Mutating an antibody Fv against a DNA methylase N-4/N-6 domain-containing protein

Target, a DNA methylase N-4/N-6 domain-containing protein (possibly a single domain of it): MNKAFEIEVIGMGNNITGYPGAFTPVVNKIILSVLNYESKVLHLFSGVSYIGDERVDIERPEATKREDIIKFIENDKRKWDFVILDPPYEIKQKSKLEEYGRASSVAADVILRRKLVDYFNKYTENILWLDMCAPMPKNFKRVKLWFLFPGGYHTIRVLSWLKRTSQEVFEFN

Starting Fv, numbered sequentially along each chain: VH: QVQLVQSGAEVKKPGSSVKVSCKASGGTFSSSSISWVRQAPGQGLEWMGGIYARNGTTNYAQKFQGRVTITADESTSTAYMELSSLRSEDTAVYYCARLAPALGVLAFWGQGTLVTVSS VL: DIQMTQSPSSLSASVGDRVTITCRASQSVDLFLNWYQQKPGKAPKLLIYAAFLLKSGVPSRFSGSGSGTDFTLTISSLQPEDFATYYCQQFYGYTGTFGQGTKVEIK

Co-folded model of the target and the binder:
């Protein structure tokens, strides 16, 4: 039986970058405290962030790889200590819908979610997943959740630290 | 264990170029970034630029833009820094250092290479 | 390039003293600020990264604090081996710059 996971509730702080959805200093501090400086880190949907040995984003010059995430994970076979993701918020009618009350594009898109979870199962030991929900991919366990309060009427965000579980092999004699 | 071994000391004339090598052992070179930092006698540390070895992407400090060229050879696990149009004020110890890119930290340093520029 | 201003440029202190060194960035660097120690004739040695995290093996008398533009390195009880020059370095956006250094000398 694995231990219960930790929960922390914390104020998210202000975004100082001018880029919508960028990590705040509070979120950066949490992420940097979980990583160690020798970790091999993949950052998907990296935006303006400089955290990660490989940073994948469709458009941002701060990324080391500017390409579609699906194309990237279909071709990448390297092993990672951590994968970080903060997927973009997608809405069917983007010009008319609030970003609040909907899961990120990854959590809500079954096909995209399955492809990412299959990739995680093959290639990473840990996931740091920032979303509006607390995802639970197969073969991972929660180590810690941070409930992040941005203030005002803005949607609460959840940062999940997920670690690969070992599968037990049972033999009957 | 990561180790960085640099080429030996050099004496150069003004107007010439110098190319310093930095051979990495231990760890994975292709996922590394190598930075170059110099230190003139009695002076502080000065970041010159760096290279991400996997794809050859470089960044240079504004002061050295146009005079410095940083390259890497993945097959030999060696990074190079070439500084052109040398002046006497370029006399310094030149260090390479391995960047831990996830955290932006120079965790492992070479031994330094003294470059003396004199007429 | 982001300018890093370090103070003081030198200080004299006795063994056991509390020493504080400050570093100011010309613009926010968030937590992407490192501290290095350098002894004469040696390459710099990482002490603190991400403003507040100690590198493995660094004594706990060293601590770092701050974020944004203002950062502090503290040595809670100075030891004989701590007489050295200390540098801050920002690495926001992979265009690093160093402070000018602070030389810590025996009084």
């Amino acid at each position: 039986m694995n231990k219960a996971f930790e929960i922390e509730v914390i104020g998210m702080g202000n975004n100082i970058t001018g880029y919508p959805g960028a990590f705040t200093p509070v979120v950066n501090k949490i992420i940097l405290s979980v990583l160690n400086y020798e970790s091999k880190v993949l950052h998907l949907f990296s935006g303006v962030s400089y955290i990660g040995d490989e940073r994948v984003d469709i458009e941002r010059p701060e990324a080391t790889k500017r390409e579609d995430i699906i194309k990237f994970i279909e071709n990448d076979k390297r092993k990672w200590d951590f994968v970080i993701l903060d997927p973009p918020y997608e809405i069917k009618q983007k010009s008319k819908l609030e970003e609040y009350g909907r899961a990120s594009s990854v959590a809500a898109d079954v096909i995209l979610r399955r492809k990412l979870v299959d990739y995680f199962n093959k290639y990473t030991e840990n996931i740091l997943w920032l979303d509006m929900c607390a995802p639970m991919p197969k073969n991972f366990k929660r180590v810690k959740l941070w409930f992040l309060f941005p203030g005002g009427y803005h949607t609460i965000r959840v940062l999940s630290w997920l670690k690969r579980t070992s599968q037990e092999v049972f033999e009957f004699n | 264990q990561v180790q960085l071994v640099q080429s030996g000391a050099e004496v150069k004339k003004p107007g010439s170029s110098v190319k310093v090598s930095c051979k990495a052992s231990g760890g994975t070179f292709s996922s590394s970034s190598i930075s170059w930092v110099r230190q003139a006698p009695g002076q502080g540390l000065e970041w010159m630029g760096g290279i991400y070895a996997r794809n050859g992407t470089t960044n240079y400090a504004q002061k050295f833009q146009g005079r410095v060229t940083i390259t890497a050879d993945e097959s030999t696990s060696t990074a190079y820094m070439e500084l052109s149009s040398l002046r006497s004020e370029d006399t310094a110890v030149y260090y390479c250092a391995r960047l831990a890119p996830a955290l932006g930290v120079l965790a492992f340093w070479g031994q330094g290479t003294l470059v003396t520029v004199s007429s | 390039d982001i300018q890093m201003t370090q103070s003081p440029s030198s200080l004299s202190a006795s063994v056991g003293d509390r020493v504080t060194i400050t570093c100011r960035a010309s613009q926010s660097v968030d937590l992407f600020l490192n501290w290095y120690q350098q002894k004469p004739g040696k390459a710099p040695k990482l002490l603190i990264y991400a403003a507040f995290l100690l590198k493995s093996g660094v004594p706990s008398r060293f601590s770092g604090s701050g974020s944004g533009t203002d950062f502090t390195l503290t040595i809670s009880s100075l030891q004989p081996e701590d007489f050295a020059t200390y540098y801050c370095q920002q690495f926001y956006g992979y265009t690093g710059t160093f402070g000018q250094g602070t030389k810590v000398e025996i009084k």

Nothing was measured at the bench: all structures were computed, and each effect was judged from the predicted interface.

1. The first variant combined light-chain A50G and L53M in CDR-L2, where both original side chains rested against target L32. Predicted binding was essentially unchanged, and the starting design remained the running best. G50 only grazed target L32, while M53 lay against target S33 instead. Light-chain F52 also reached target S33, and light-chain Y94 hydrogen-bonded to target R55. These gains may have offset the looser fit around L32.

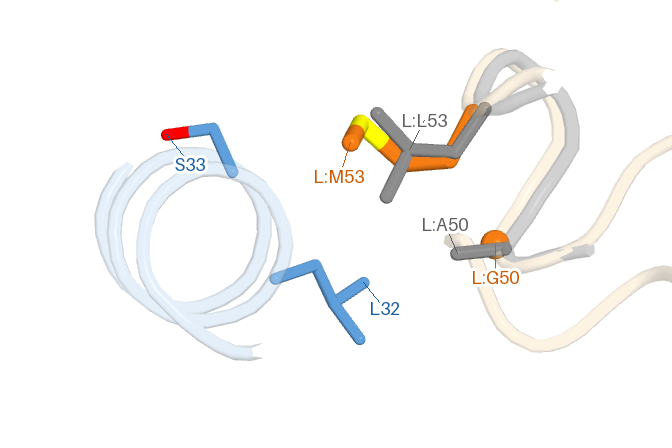
Light-chain A50G and L53M with target L32 and S33, showing old side chains in gray, new ones in orange and target residues in blue. The close-ups each come from a single predicted structure, whose polar contacts are dashed; the text follows the consensus of the predictions, so the two can differ.

2. Light-chain A50K put a long, charged side chain in place of the methyl group touching target L32. This was predicted to weaken binding greatly, and the mutation was dropped. The complex could not be modelled reliably, so no new contacts could be read. Since glycine had been tolerated here, the likely problem was fitting lysine's bulk and charge against a hydrophobic helix residue.

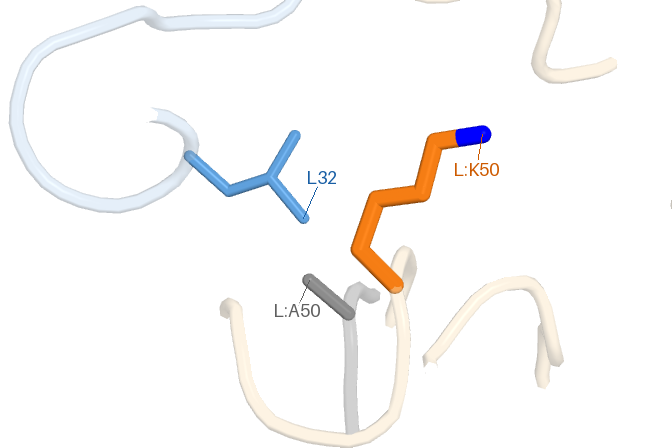
Light-chain A50K with target L32.

3. Heavy-chain L103P changed a CDR-H3 leucine that nestled among target L32, L35 and Y37. The prediction showed no real change in binding, so the running best stood. P103 kept only target L32. Heavy-chain F108 came away from target Y37 and light-chain L31 from target L32, while light-chain Y94 bonded to target R55. The leucine's full reach was apparently dispensable.

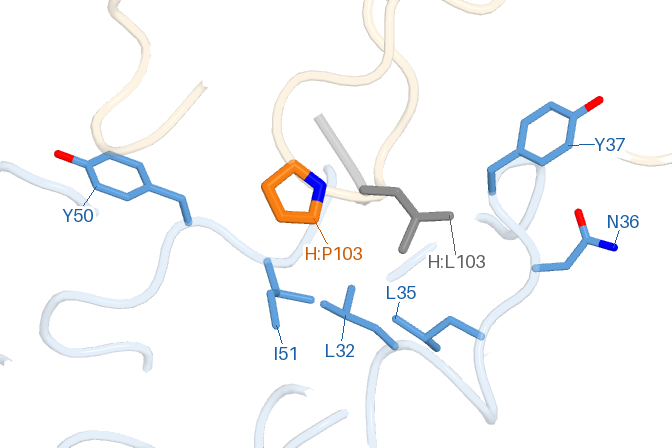
Heavy-chain L103P with target L32, L35, N36, Y37, Y50 and I51.

4. In CDR-H2, heavy-chain Y52H replaced a tyrosine that hydrogen-bonded to the backbone of target D53. Binding was predicted to stay about level, and the tyrosine was retained. The shorter histidine merely brushed D53, suggesting that the hydrogen bond had contributed little.

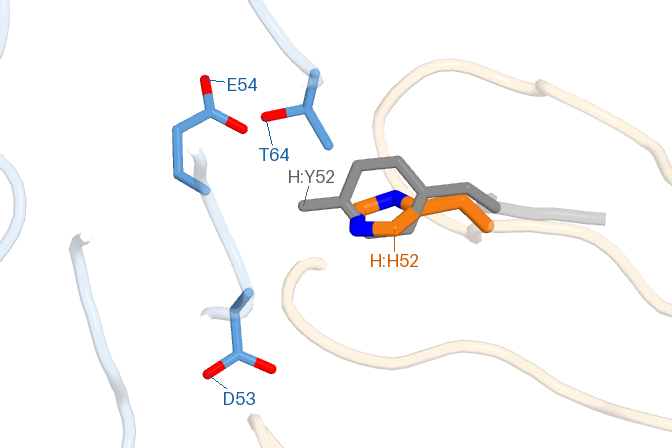
Heavy-chain Y52H with target D53, E54 and T64.

5. Heavy-chain T28K added a positive charge in CDR-H1, at a threonine with no consistent target contact. It left predicted binding much as it was and was not kept. The lysine found no lasting partner either, so the position probably lay outside the working interface.

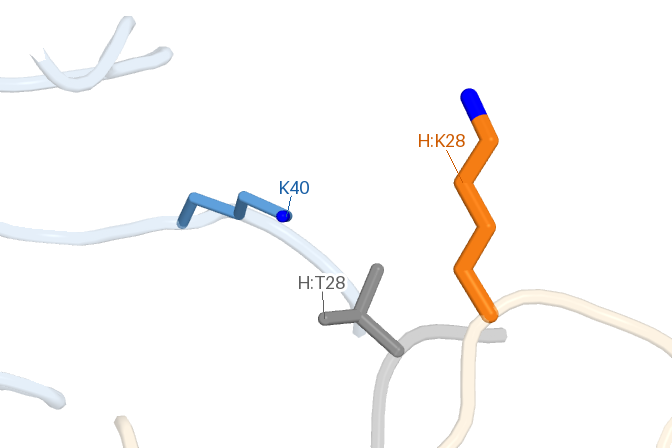
Heavy-chain T28K with target K40.

6. Heavy-chain V105A shortened a CDR-H3 side chain that just skimmed target Y37. The variant was predicted to weaken binding and was set aside. Alanine no longer reached the target, although the bond from light-chain Y94 to target R55 appeared again. So light a contact hardly explained the loss; the branched valine may also have helped shape the loop.

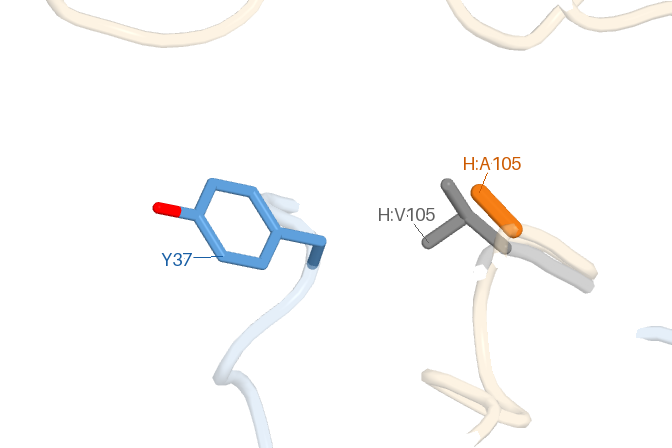
Heavy-chain V105A with target Y37.

7. Heavy-chain F108P removed an aromatic ring that sat against target Y37 at the end of CDR-H3. No appreciable shift in binding was predicted, and the starting design stayed in place. Proline made no stable contact, heavy-chain A107 lost target Y37, and heavy-chain A102 lost target V41. However, heavy-chain V105 and light-chain L46 closed in on Y37, so neighbors seemed able to cover for the missing ring.

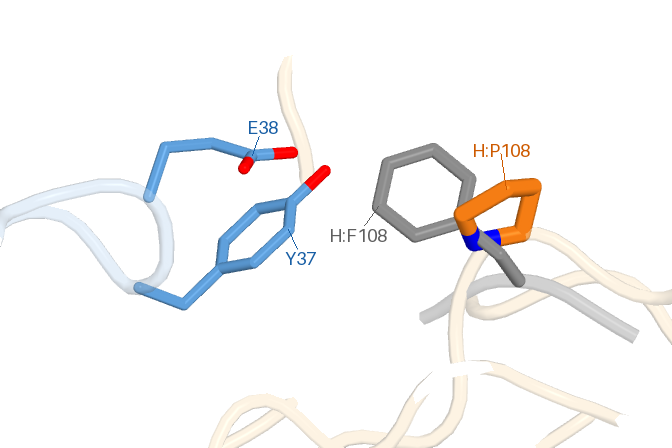
Heavy-chain F108P with target Y37 and E38.

8. Heavy-chain A100Y enlarged a CDR-H3 alanine that also touched target Y37. The mutation was predicted to strengthen binding, and this variant became the running best. The tyrosine lay along both Y37 and E38 of the target, and heavy-chain V105 took up contact with Y37 as heavy-chain F108 gave it up. The ring probably covered a stretch of target loop that alanine had been too small to reach.

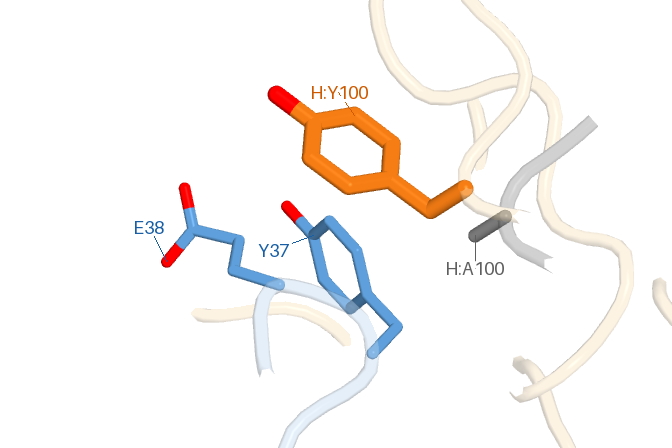
Heavy-chain A100Y with target Y37 and E38.

9. On that background, heavy-chain L103Y put an aromatic side chain where leucine met target L32, L35 and Y37. Weaker binding was predicted, and the leucine stayed. Y103 kept those contacts, added target N36, and hydrogen-bonded to the target backbone at L32, L35 and N36, but heavy-chain A102 lost target V41. Given that the smaller proline had been tolerated, the ring may have crowded the site and displaced the loop, at a cost the new bonds did not repay.

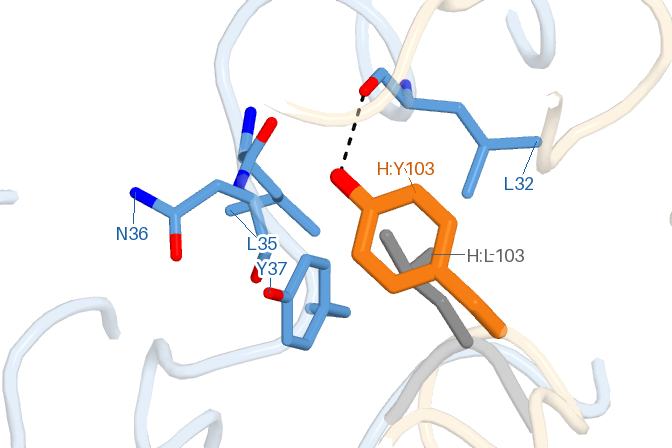
Heavy-chain L103Y with target L32, L35, N36 and Y37.

10. Heavy-chain G104K introduced a side chain at a CDR-H3 glycine that had no regular contact with the target. Predicted binding strengthened, and the mutation joined heavy-chain A100Y in the running best. The lysine ended up near target R55, a like charge, so its own contacts did not explain the gain. Light-chain F32 newly touched target Y50, and replacing a flexible glycine may have steadied the loop.

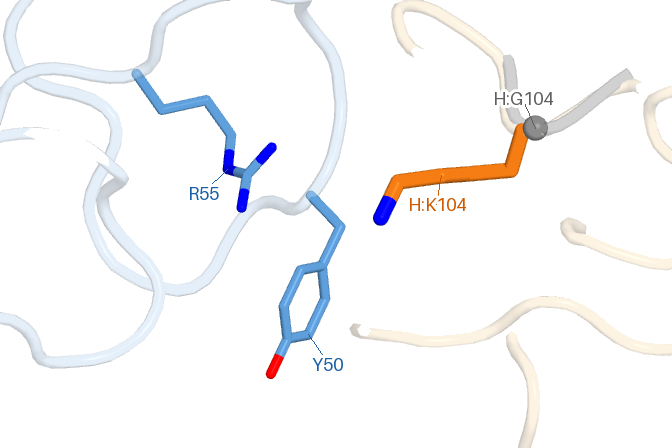
Heavy-chain G104K with target Y50 and R55.

11. Heavy-chain P101K and A102Y were made together in CDR-H3. The proline had lightly touched target G52 and D53, while the alanine fitted against target V41 and G52 and shared a backbone hydrogen bond with G52. The pair was predicted to weaken binding, and neither was carried forward. K101 formed a salt bridge with target D53 and bonded to the backbone of target S39. Y102 spread over target V41 and Y50 through D53, but the backbone bond was gone. Despite other gains nearby, heavy-chain L103 lost target L32 and L35, and heavy-chain Y100 lost target E38. The larger residues probably reseated the loop, though neither could be blamed individually.

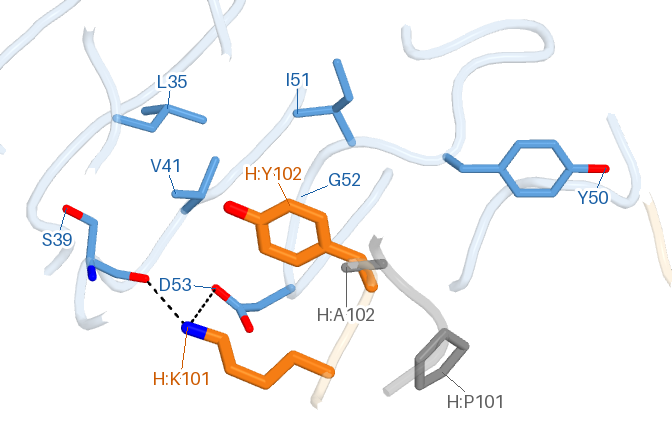
Heavy-chain P101K and A102Y, with the old binder overlaid on the new pose, beside target L35, S39, V41 and Y50 through D53.

12. This variant paired heavy-chain L106I, at a CDR-H3 position with no persistent target contact, with light-chain D30E, at a CDR-L1 aspartate hydrogen-bonded to target N28. Together they were predicted to strengthen binding, and both entered the running best. I106 still stayed off the target, E30 only grazed N28, and heavy-chain A107 lost target Y37. The contacts offered no explanation, and the credit could not be assigned to either mutation.

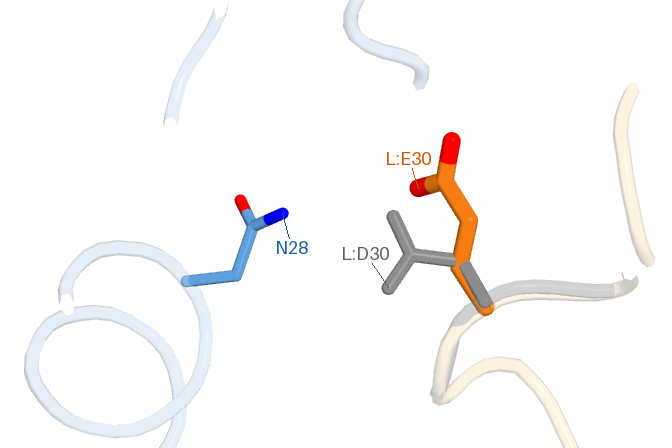
Light-chain D30E with target N28.

13. Heavy-chain S32Y, at a CDR-H1 serine that did not engage the target, was combined with heavy-chain L103A, which trimmed the leucine touching target L32, L35 and Y37. Predicted binding held about even, and neither mutation was adopted. Y32 made no dependable contact, and A103 kept only target Y37. As with proline, a smaller residue seemed acceptable at 103, although compensation by Y32 could not be excluded.

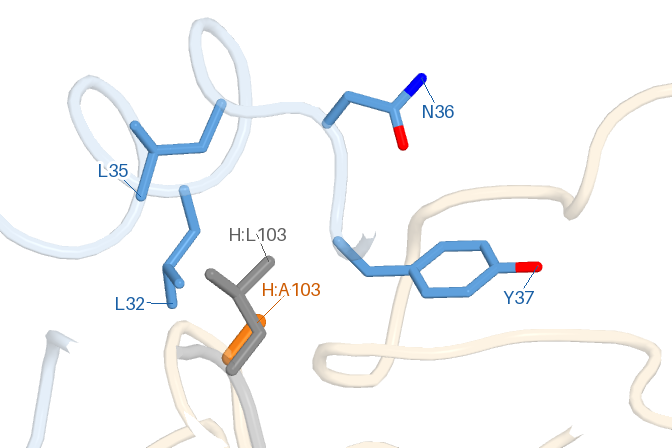
Heavy-chain L103A with target L32, L35, N36 and Y37.

14. Light-chain G93P stiffened CDR-L3 at a glycine in glancing contact with target Y50. The effect on predicted binding was negligible, leaving the running best unchanged. Proline settled against target Y50, heavy-chain K104 bonded to that residue's backbone, and heavy-chain A107 regained target Y37. Meanwhile light-chain A50 lost target L32, and light-chain Y94 lost its bond to the backbone of target E62. The gains and losses may have cancelled.

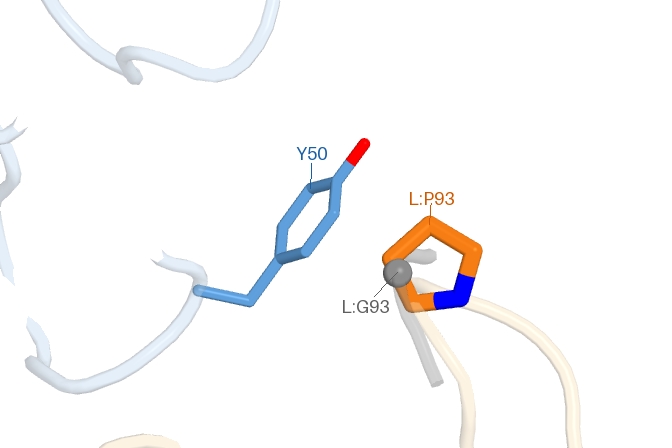
Light-chain G93P with target Y50.

The overall best was variant 12, carrying heavy-chain A100Y, G104K and L106I and light-chain D30E. Its interface was modelled with confidence, and it was predicted to bind far more strongly than the starting design.

Final sequences: VH: QVQLVQSGAEVKKPGSSVKVSCKASGGTFSSSSISWVRQAPGQGLEWMGGIYARNGTTNYAQKFQGRVTITADESTSTAYMELSSLRSEDTAVYYCARLYPALKVIAFWGQGTLVTVSS VL: DIQMTQSPSSLSASVGDRVTITCRASQSVELFLNWYQQKPGKAPKLLIYAAFLLKSGVPSRFSGSGSGTDFTLTISSLQPEDFATYYCQQFYGYTGTFGQGTKVEIK

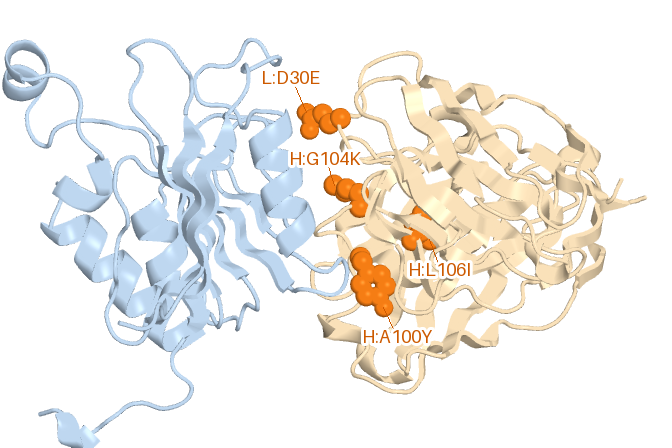
The final complex, with the target in pale blue, the binder in pale orange and side chains that differ from the start as orange spheres.

The predictions favored a binder that surrounded target Y37 with aromatic and hydrophobic side chains, notably tyrosine at heavy-chain 100 and valine at 105, backed by light-chain L46 and Y49. The target helix around L32 suited a small residue at light-chain 50, flanked by nonpolar L31, F52 and L53, and a nonpolar residue no larger than leucine at heavy-chain 103. Compact heavy-chain P101 and A102 fitted target V41, G52 and D53, while light-chain F32, Y92 and Y94 covered target Y50. Lysine was preferred to glycine at heavy-chain 104, and heavy-chain I106 with light-chain E30 was favored as a pair, both for uncertain reasons. The changes to avoid were lysine at light-chain 50, tyrosine at heavy-chain 103, alanine at heavy-chain 105, and the bulky lysine and tyrosine pair at heavy-chain 101 and 102. Extra hydrogen bonds or a salt bridge did not improve predicted binding when the CDR-H3 loop lost its existing fit.